Interviewer: How does an antibody grip a polar surface, rich in acidic side chains, that water already solvates well? Our target is a cupin type-1 domain-containing protein from Dothideomycetidae.

Target: MAFKSTNLKERVDTVQEHWHPQHILTLNSSHSIKVASIKGDFVWHSHPDTDELFYCVSGGPFRIELCTSATSPQEAETKGPDETVNLRIGDVFCVPKAMQHRPMADVETGIMLIEKVGTVNTGERERDERTKDVPESAGK

Starting antibody Fv: VH: QVQLVQSGAEVKKPGASVKVSCKAFGYKITGQSMHWVRQAPGQGLEWVGNIHFSKDITRYAQKFQGRVTMTRDTSISTAYMELSRLRSDDTAVYYCARIGAGMGHALASWGQGTMVTVSS VL: DIQMTQSPSSVSASVGDRVTIACQASQYIDDNLNWYQQRPGKAPQLLIYKATSLQSGVPSRFSGSGSGTDFTLTINSLQPEDFATYYCQQSNDIPTTFGGGTKLEIK

This is the structural model for those sequences.
């Protein structure tokens, strides 16, 4: 029962795979504060029930593409982004609920996220194939 | 599909060191870690530490700090755990285990285990 | 460090029975709770990840529930191959930690 702070960069450094946020704190029993390591392009998605706050902890810059006119990931993929937000270390941006967005990072980037407890990182979309293990033909 | 193959059993005297290898087959992984977990006879699972394949970051359980070194050779997809100053209570099966993508760091693949026996 | 309290430590049951195993984390871990089965002389095998998701190839008689700090593994209609030791594990924090195990024995 000790009162202790949490260092976001130290917690980012323990994340073991890209694009899979890890919970670190709960705020008001309703919102989760998470950290993630990101690199490459994520998928178009939205969260109908929560805003999603992004904060750049380390590395970067990274960007969030937005498709404000799309109502589905498929539509956003077809139309492409109509807005792009860049985040360098220390920058924060809150993606409104239901907005199609796609985070993207060219270099290893550590981020913090704030969103409702129980939010799935792909939103209404099934798990992206890029996050699955890809078997390599061994000895074949 | 993913297979982890560990080096063979070792018998050591107290004070010696042991180095266990774990070779991965059937995948390439960027941004993932290899874990080491041990199990003493009749006992539960105990985490020893991990090493990240693409980041040069290791984490060790406090009881092993200063006695364990985890390394890897990514060119041959092999991780190593070296435990020094062995004592009889280090007798255990040592497993390597790898996280599964998108599985919340769950250990989806396990090696077959390496029995390390420390006896006088 | 996050302590994982697993109960019971052993269960005697018959083929066809329903068994539940509990796991409690000392801190909030969201859904980062995993379940493993270990048969005698074998490496552990992942059964359930992220509290409720079945690993590929795991029979549907296995299910997981819970979030936050309280989690349950349920095995419906036990089969002979289910008599093993079961471990929970939190993967939220480093050091990752395991429950003490539950040995499921045939009655």
């Amino acid at each position: 029962m000790a009162f202790k702070s949490t260092n976001l960069k130290e917690r980012v450094d323990t994340v073991q795979e890209h694009w899979h946020p890890q919970h670190i704190l709960t705020l008001n029993s309703s919102h989760s504060i998470k950290v993630a390591s990101i690199k490459g392009d994520f998928v178009w998605h939205s969260h109908p029930d929560t805003d999603e706050l992004f904060y750049c902890v380390s590395g970067g810059p990274f960007r969030i593409e937005l498709c404000t006119s799309a109502t589905s990931p498929q539509e956003a993929e077809t139309k492409g982004p109509d807005e792009t937000v860049n985040l360098r270390i220390g920058d924060v941006f809150c993606v409104p609920k239901a907005m199609q967005h796609r985070p993207m990072a060219d270099v290893e980037t550590g981020i913090m996220l704030i969103e409702k407890v129980g939010t799935v990182n792909t939103g209404e979309r099934e798990r992206d194939e890029r996050t699955k293990d890809v078997p390599e033909s061994a000895g074949k | 599909q993913v297979q982890l193959v560990q080096s063979g059993a070792e018998v050591k005297k107290p004070g010696a060191s042991v180095k266990v290898s774990c070779k991965a087959f059937g995948y390439k992984i960027t941004g993932q870690s290899m874990h080491w977990v041990r199990q003493a006879p009749g006992q539960g699972l105990e985490w020893v530490g991990n090493i990240h394949f693409s980041k040069d970051i290791t984490r060790y359980a406090q009881k092993f700090q200063g006695r364990v070194t985890m390394t890897r050779d990514t060119s041959i997809s092999t991780a190593y755990m070296e435990l020094s100053r062995l004592r009889s209570d280090d007798t255990a099966v040592y497993y390597c285990a790898r996280i599964g993508a998108g599985m919340g760091h769950a250990l989806a693949s396990w090696g077959q285990g390496t029995m390390v026996t420390v006896s006088s | 460090d996050i302590q994982m309290t697993q109960s019971p430590s052993s269960v005697s049951a018959s083929v066809g029975d329903r068994v539940t195993i509990a796991c409690q984390a000392s801190q909030y871990i969201d859904d980062n709770l995993n379940w493993y089965q270990q048969r005698p002389g074998k490496a552990p095998q992942l059964l359930i990840y992220k509290a409720t998701s079945l690993q590929s190839g795991v029979p549907s008689r296995f299910s997981g529930s819970g979030s936050g700090t309280d989690f349950t593994l349920t095995i419906n209609s036990l089969q002979p191959e289910d008599f093993a030791t079961y471990y929970c594990q939190q993967s939220n924090d480093i050091p990752t930690t395991f429950g003490g195990g539950t040995k499921l024995e045939i009655k």

Designer: It must replace the water it displaces with suitable partners. Every structure and effect here comes from comparing computed predictions, not from measurement. Numbering is sequential along each chain, and residues without a heavy-chain or light-chain label are the target's. The reference is the best design so far.

Interviewer: What does heavy-chain I99T do?

Designer: It is predicted to be harmful, so the start remains the reference. This CDR-H3 isoleucine rests against Q16 and E17 in a target loop. Threonine, smaller and more polar, may cover them less well, but the variant cannot be placed reliably.

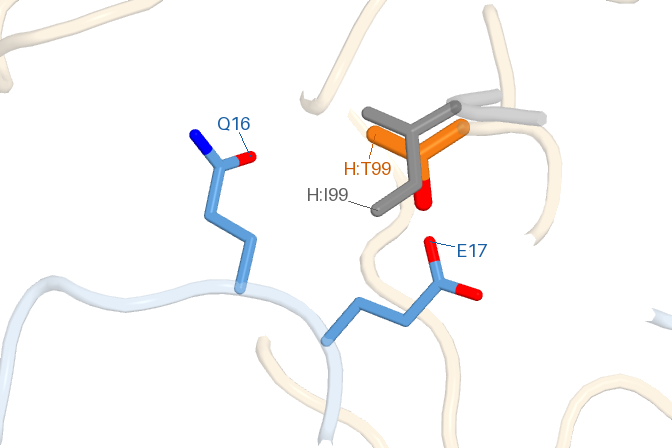
Heavy-chain I99T beside Q16 and E17, with the old side chain gray, the new one orange and target residues blue. Here and below, any dashes link polar atoms that lie close in one sampled model; a bond that most other predictions lack is treated as absent in the text.

Interviewer: And heavy-chain M103D + H105S?

Designer: That variant is predicted to bind far more weakly. In CDR-H3, the methionine only grazes E17, but the histidine lies against V15, Q16, E17 and Q22 and hydrogen-bonds to Q16. No dependable pose emerges. Losing the ring or adding an acid near E17 could each be responsible.

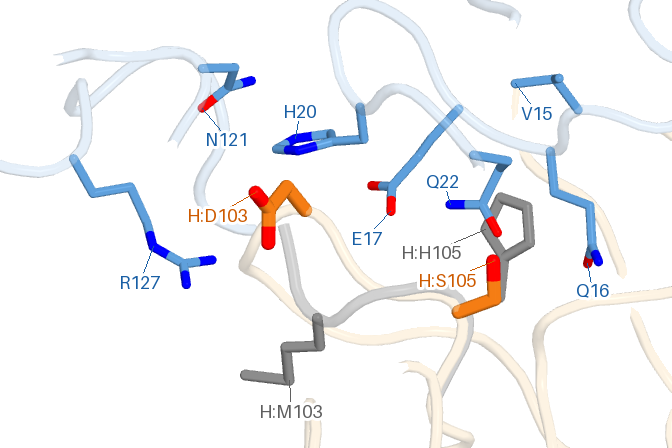
Heavy-chain M103D + H105S overlaid on the reference pose, near V15, Q16, E17 and Q22.

Interviewer: What about heavy-chain G31L + light-chain N92G?

Designer: The pair is predicted to be harmless, with no gain, and is not kept. The CDR-H1 leucine loses glycine's faint contact with Q16. In CDR-L3, asparagine's hydrogen bonds to R11 and H23 disappear, perhaps offset by a new one from heavy-chain S33 to Q16.

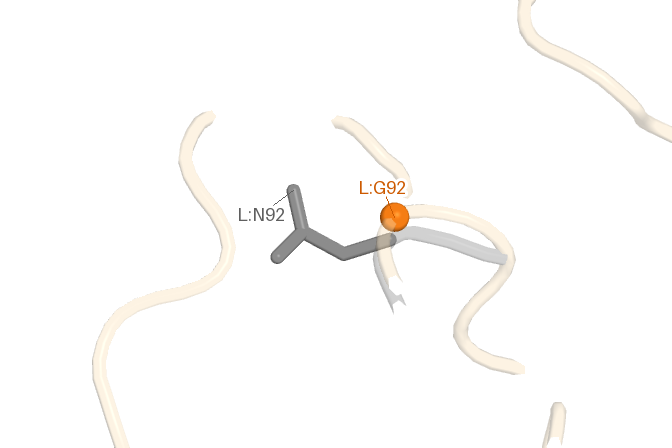
Light-chain N92G, with the old binder overlaid on the new pose and no target residue close enough to draw.

Interviewer: How does heavy-chain H105N + light-chain D31Y fare?

Designer: It is predicted to bind more tightly and becomes the reference. Asparagine retains only the histidine's packing against Q16, while the CDR-L1 tyrosine reaches V120, where aspartate has no steady partner. The pose shifts, and light-chain D30 gains a salt bridge to K34. Covering a nonpolar valine with a ring plausibly helps, though this trial cannot separate the mutations.

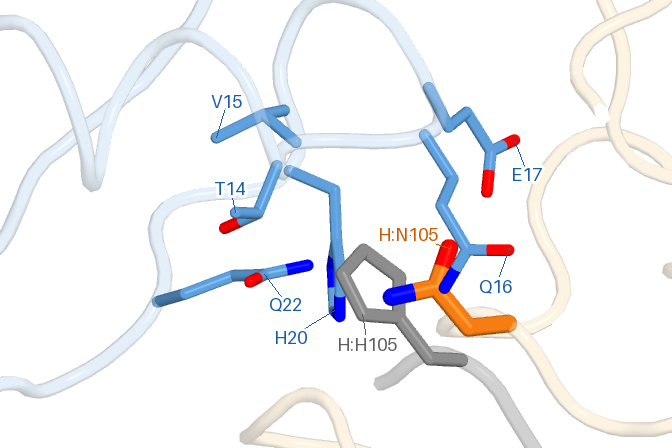
Heavy-chain H105N among V15, Q16, E17 and Q22.

Interviewer: What happens with heavy-chain A101V + light-chain N32H?

Designer: Predicted binding is about unchanged, so the reference stays. Valine, like alanine, only brushes the target. The CDR-L1 histidine gives up asparagine's hydrogen bond to H20, while light-chain N92 regains a backbone bond to R11, possibly an even trade.

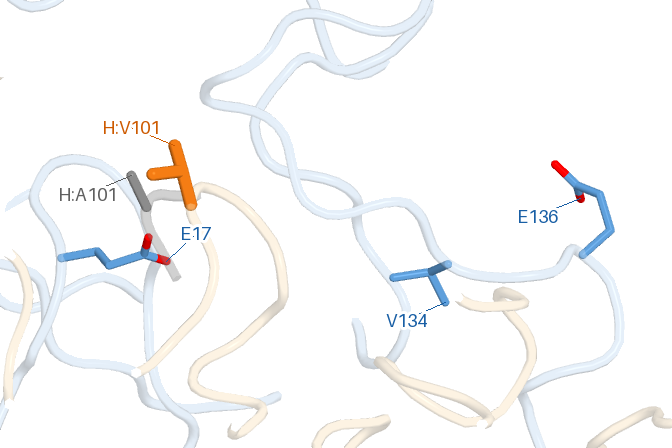
Heavy-chain A101V near E17, V134 and E136.

Interviewer: And heavy-chain M103R + N105H?

Designer: Together they are predicted to be helpful, and both carry forward. Where methionine merely skims D133, arginine forms a salt bridge, and it also hydrogen-bonds to the V134 backbone. The restored histidine contacts V15, H20 and Q22 as well as Q16, whose backbone it bonds. Both charge pairing and fuller packing may contribute.

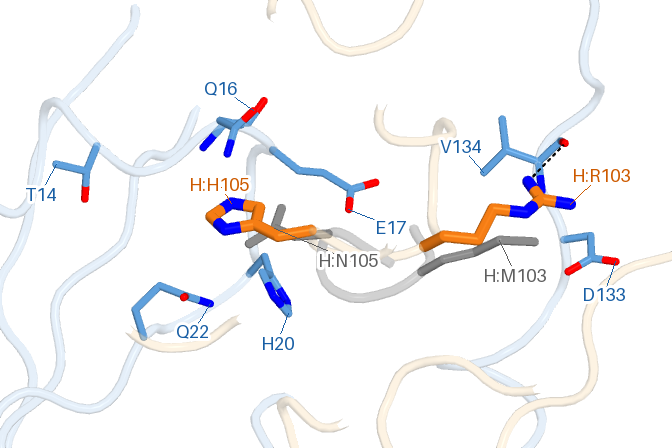
Heavy-chain M103R + N105H with Q16, H20, Q22, D133 and V134.

Interviewer: What does heavy-chain G102I do?

Designer: This variant is predicted to bind more tightly and takes over as the reference. The backbone hydrogen bond to E17 survives, and the new side chain nestles against D128, T131 and K132. Even polar residues have carbon-rich stretches, which isoleucine probably shields from water. As the pose shifts, heavy-chain A101 gains a backbone bond to E136 and light-chain Y31 bonds to E124, although light-chain Y49 loses its bond to D133.

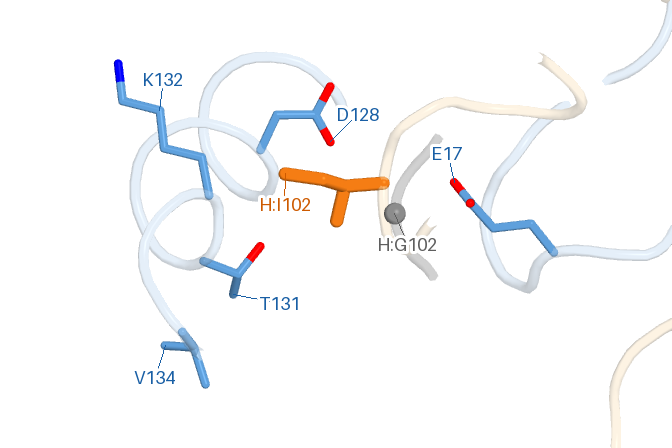
Heavy-chain G102I with E17, D128, T131 and K132.

Interviewer: How about heavy-chain K55A + I99D?

Designer: The combination is predicted to be very harmful. It removes the CDR-H2 lysine that pairs with E108 and turns the isoleucine against Q16 into an acid. Both plausibly suit an acidic surface poorly, but the variant's placement is too uncertain to assign blame.

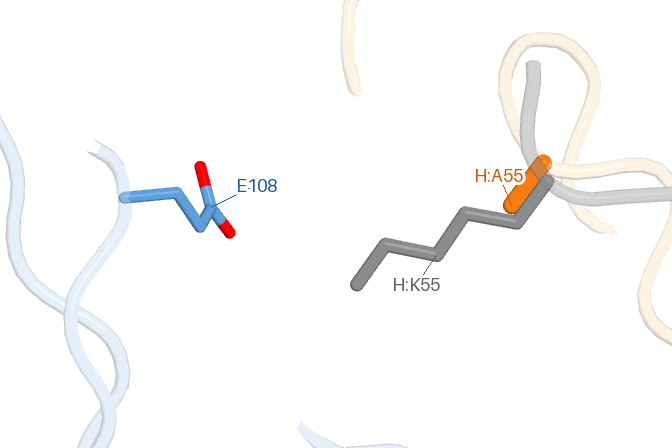
Heavy-chain K55A overlaid on the reference pose beside E108.

Interviewer: And heavy-chain R103W + G104R?

Designer: Much weaker binding is predicted. The original arginine by now only grazes E17 and K132, while the glycine backbone bonds to E17. Tryptophan reaches W19, F42 and V43, among others, and the new arginine lies against K132. But the pose moves, and heavy-chain H35 and I99 lose their hold on Q16. New hydrophobic contact apparently cannot repay that disruption.

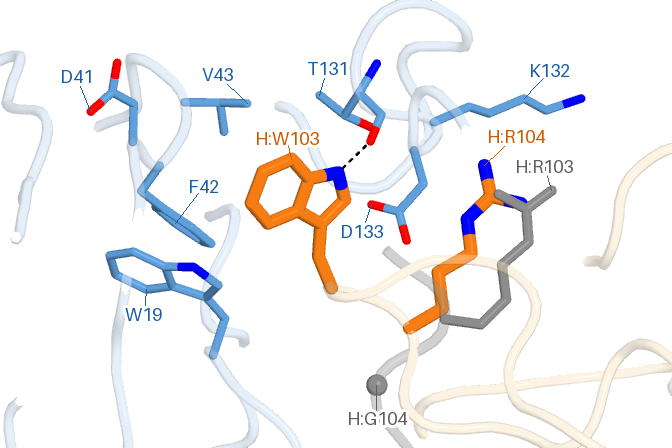
Heavy-chain R103W + G104R near W19, F42, V43 and K132, with the old binder overlaid on the new pose.

Interviewer: What comes of light-chain Y31N + D93E?

Designer: It is predicted to bind more weakly. Glutamate preserves aspartate's salt bridge from CDR-L3 to R11. Tyrosine, however, lies against H20 and E124 and hydrogen-bonds to the latter, whereas asparagine scarcely reaches H20. The lost ring seems the likelier cause, though it is not isolated.

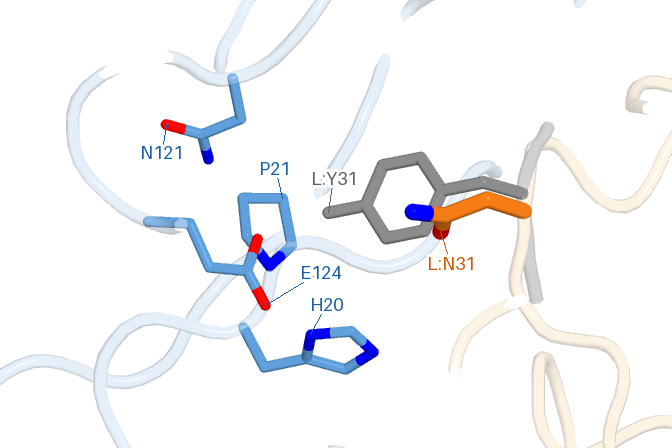
Light-chain Y31N near H20 and E124.

Interviewer: What about heavy-chain I102N?

Designer: That mutation is predicted to be strongly harmful. The backbone still bonds to E17, but in a shifted pose the side chain leaves D128, T131 and K132 for H20. Heavy-chain S33 and G104 also lose hydrogen bonds. Asparagine is not much smaller than isoleucine, which suggests that nonpolar character matters here.

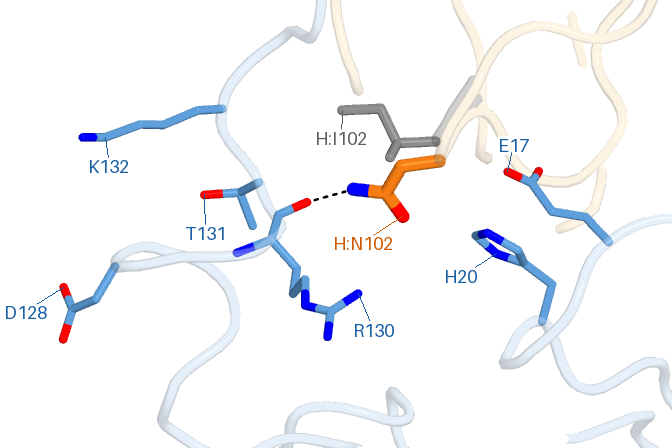
Heavy-chain I102N with E17, H20, D128, T131 and K132.

Interviewer: And heavy-chain H105N by itself?

Designer: Alone, it is predicted to bind far more weakly. Histidine's broad packing and its bond to the Q16 backbone give way to glancing contacts, and heavy-chain I102 slips off T131 and K132. This suggests that the earlier pairing gains through light-chain D31Y despite this mutation, although the backgrounds differ.

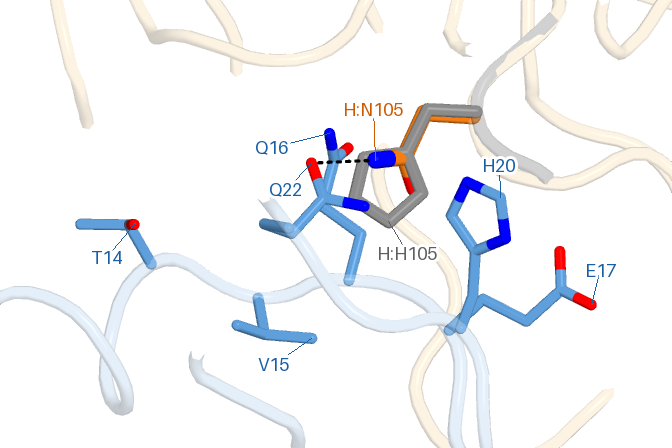
Heavy-chain H105N beside V15, Q16, H20 and Q22.

Interviewer: How does heavy-chain R98G + light-chain Y31W do?

Designer: The pair is predicted to be very harmful. Glycine removes a CDR-H3 salt bridge to E136, and heavy-chain A101 loses its bond to that residue too. Tryptophan, bulkier and lacking tyrosine's hydroxyl, sits against T119 and V120 instead of H20 and E124. Either change could account for the result.

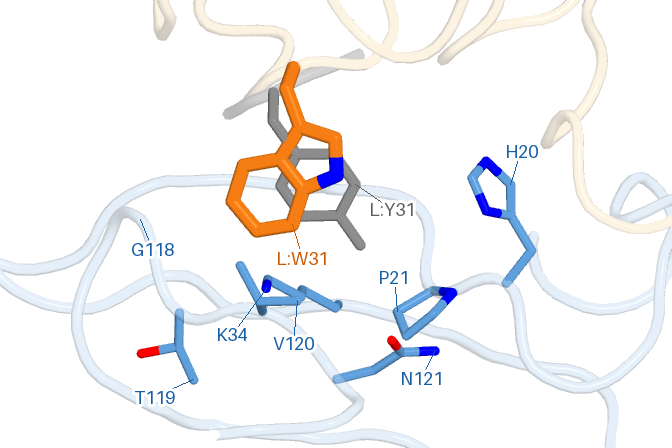
Light-chain Y31W near H20, T119 and V120.

Interviewer: What does light-chain N92R do?

Designer: It is predicted to weaken binding greatly. Asparagine fits against H23 and bonds to its backbone, while its own backbone bonds to R11. Arginine may be too long for that fit, or be repelled by R11, but there is no trustworthy pose to confirm either.

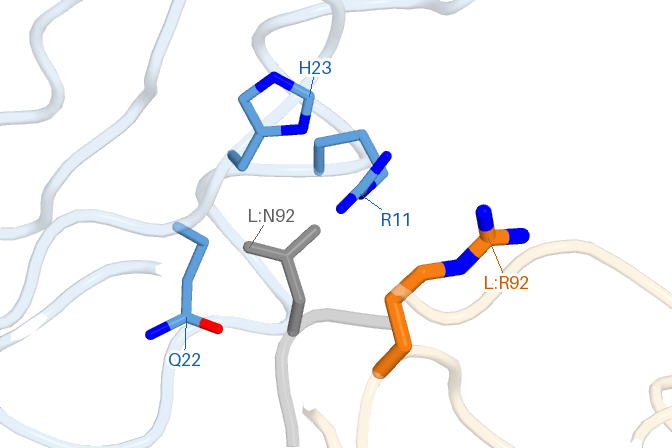
Light-chain N92R with R11, Q22 and H23.

Interviewer: And heavy-chain R98N + I99D?

Designer: This variant is predicted to bind much more weakly, and its position on the target is unresolved. It replaces both the charge that pairs with E136 and the nonpolar side chain against Q16. Every tested replacement of that isoleucine is polar and fares badly, though aspartate never appears alone.

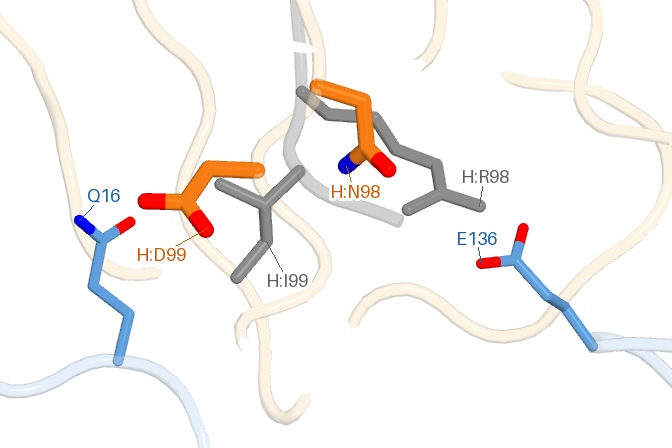
Heavy-chain R98N + I99D overlaid on the reference pose near Q16 and E136.

Interviewer: What about light-chain D30Q?

Designer: It is predicted to be severely harmful. This CDR-L1 aspartate forms a salt bridge with K34, on a target strand. Glutamine is longer and neutral, so the missing charge is a reasonable explanation, although the new contacts cannot be modelled confidently.

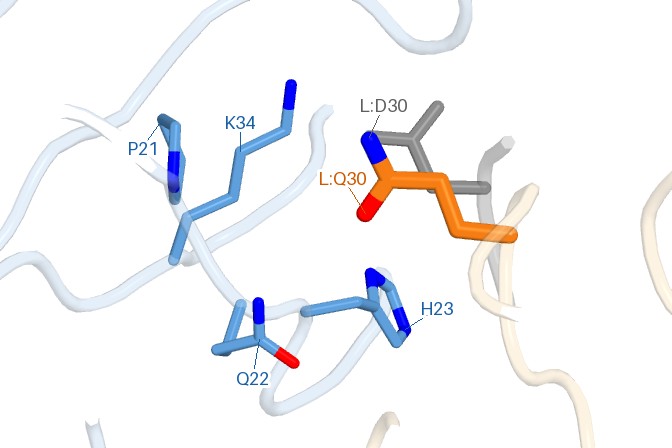
Light-chain D30Q near H23 and K34.

Interviewer: And heavy-chain R103M?

Designer: With methionine back, the design is predicted to bind far more weakly. Arginine's faint contacts with E17 and K132 do not explain that, and methionine even gains a backbone bond to E17. However, the pose shifts, and light-chain K50 loses salt bridges to E124 and D128. The positive charge may help orient the antibody over this acidic region.

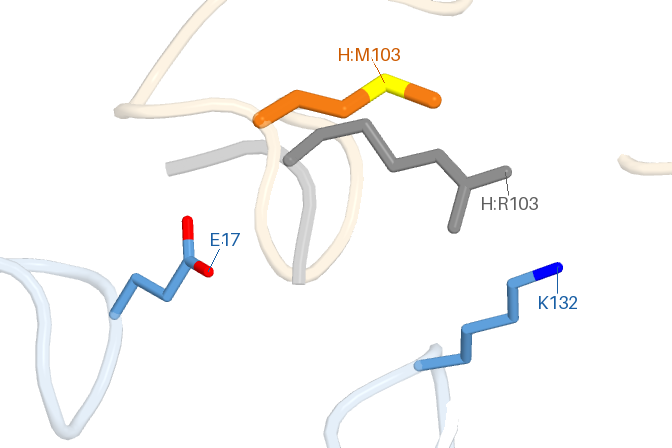
Heavy-chain R103M beside E17 and K132.

Interviewer: Which design ranks highest overall?

Designer: The one carrying heavy-chain G102I + M103R and light-chain D31Y. It is predicted to bind far more tightly than the start, with moderate confidence in the modelled interface.

Its sequence: VH: QVQLVQSGAEVKKPGASVKVSCKAFGYKITGQSMHWVRQAPGQGLEWVGNIHFSKDITRYAQKFQGRVTMTRDTSISTAYMELSRLRSDDTAVYYCARIGAIRGHALASWGQGTMVTVSS VL: DIQMTQSPSSVSASVGDRVTIACQASQYIDYNLNWYQQRPGKAPQLLIYKATSLQSGVPSRFSGSGSGTDFTLTINSLQPEDFATYYCQQSNDIPTTFGGGTKLEIK

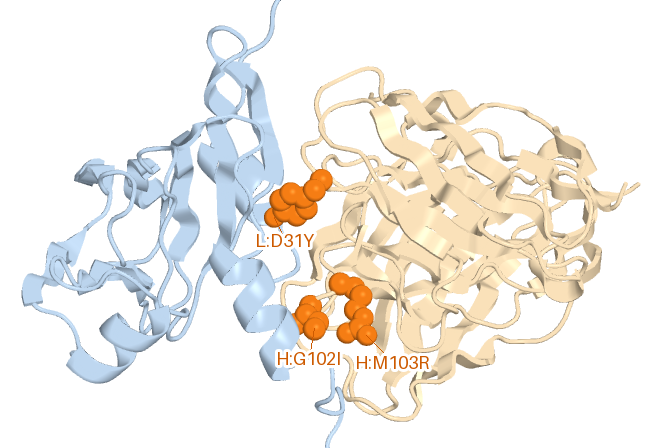
The whole final complex, with the target pale blue, the binder pale orange and side chains that differ from the start as orange spheres.

Interviewer: So what does this target want from a binder?

Designer: The predictions favor a close hold on Q16 and E17: packing from heavy-chain I99 and the H105 ring, hydrogen bonds from heavy-chain S33 and H35, and backbone bonds from heavy-chain I102 and G104. Around that, they favor a nonpolar side chain at heavy-chain 102, tyrosine at light-chain 31 and matched charges. Heavy-chain K55 and R98 and light-chain K50 meet target acids, light-chain D30 and D93 meet target K34 and R11, and heavy-chain R103 seems to help indirectly.

They disfavor shrinking that histidine, making either isoleucine polar, neutralizing light-chain D30, putting arginine at light-chain 92, or crowding heavy-chain 103 and 104 together, even when the added bulk finds new contacts.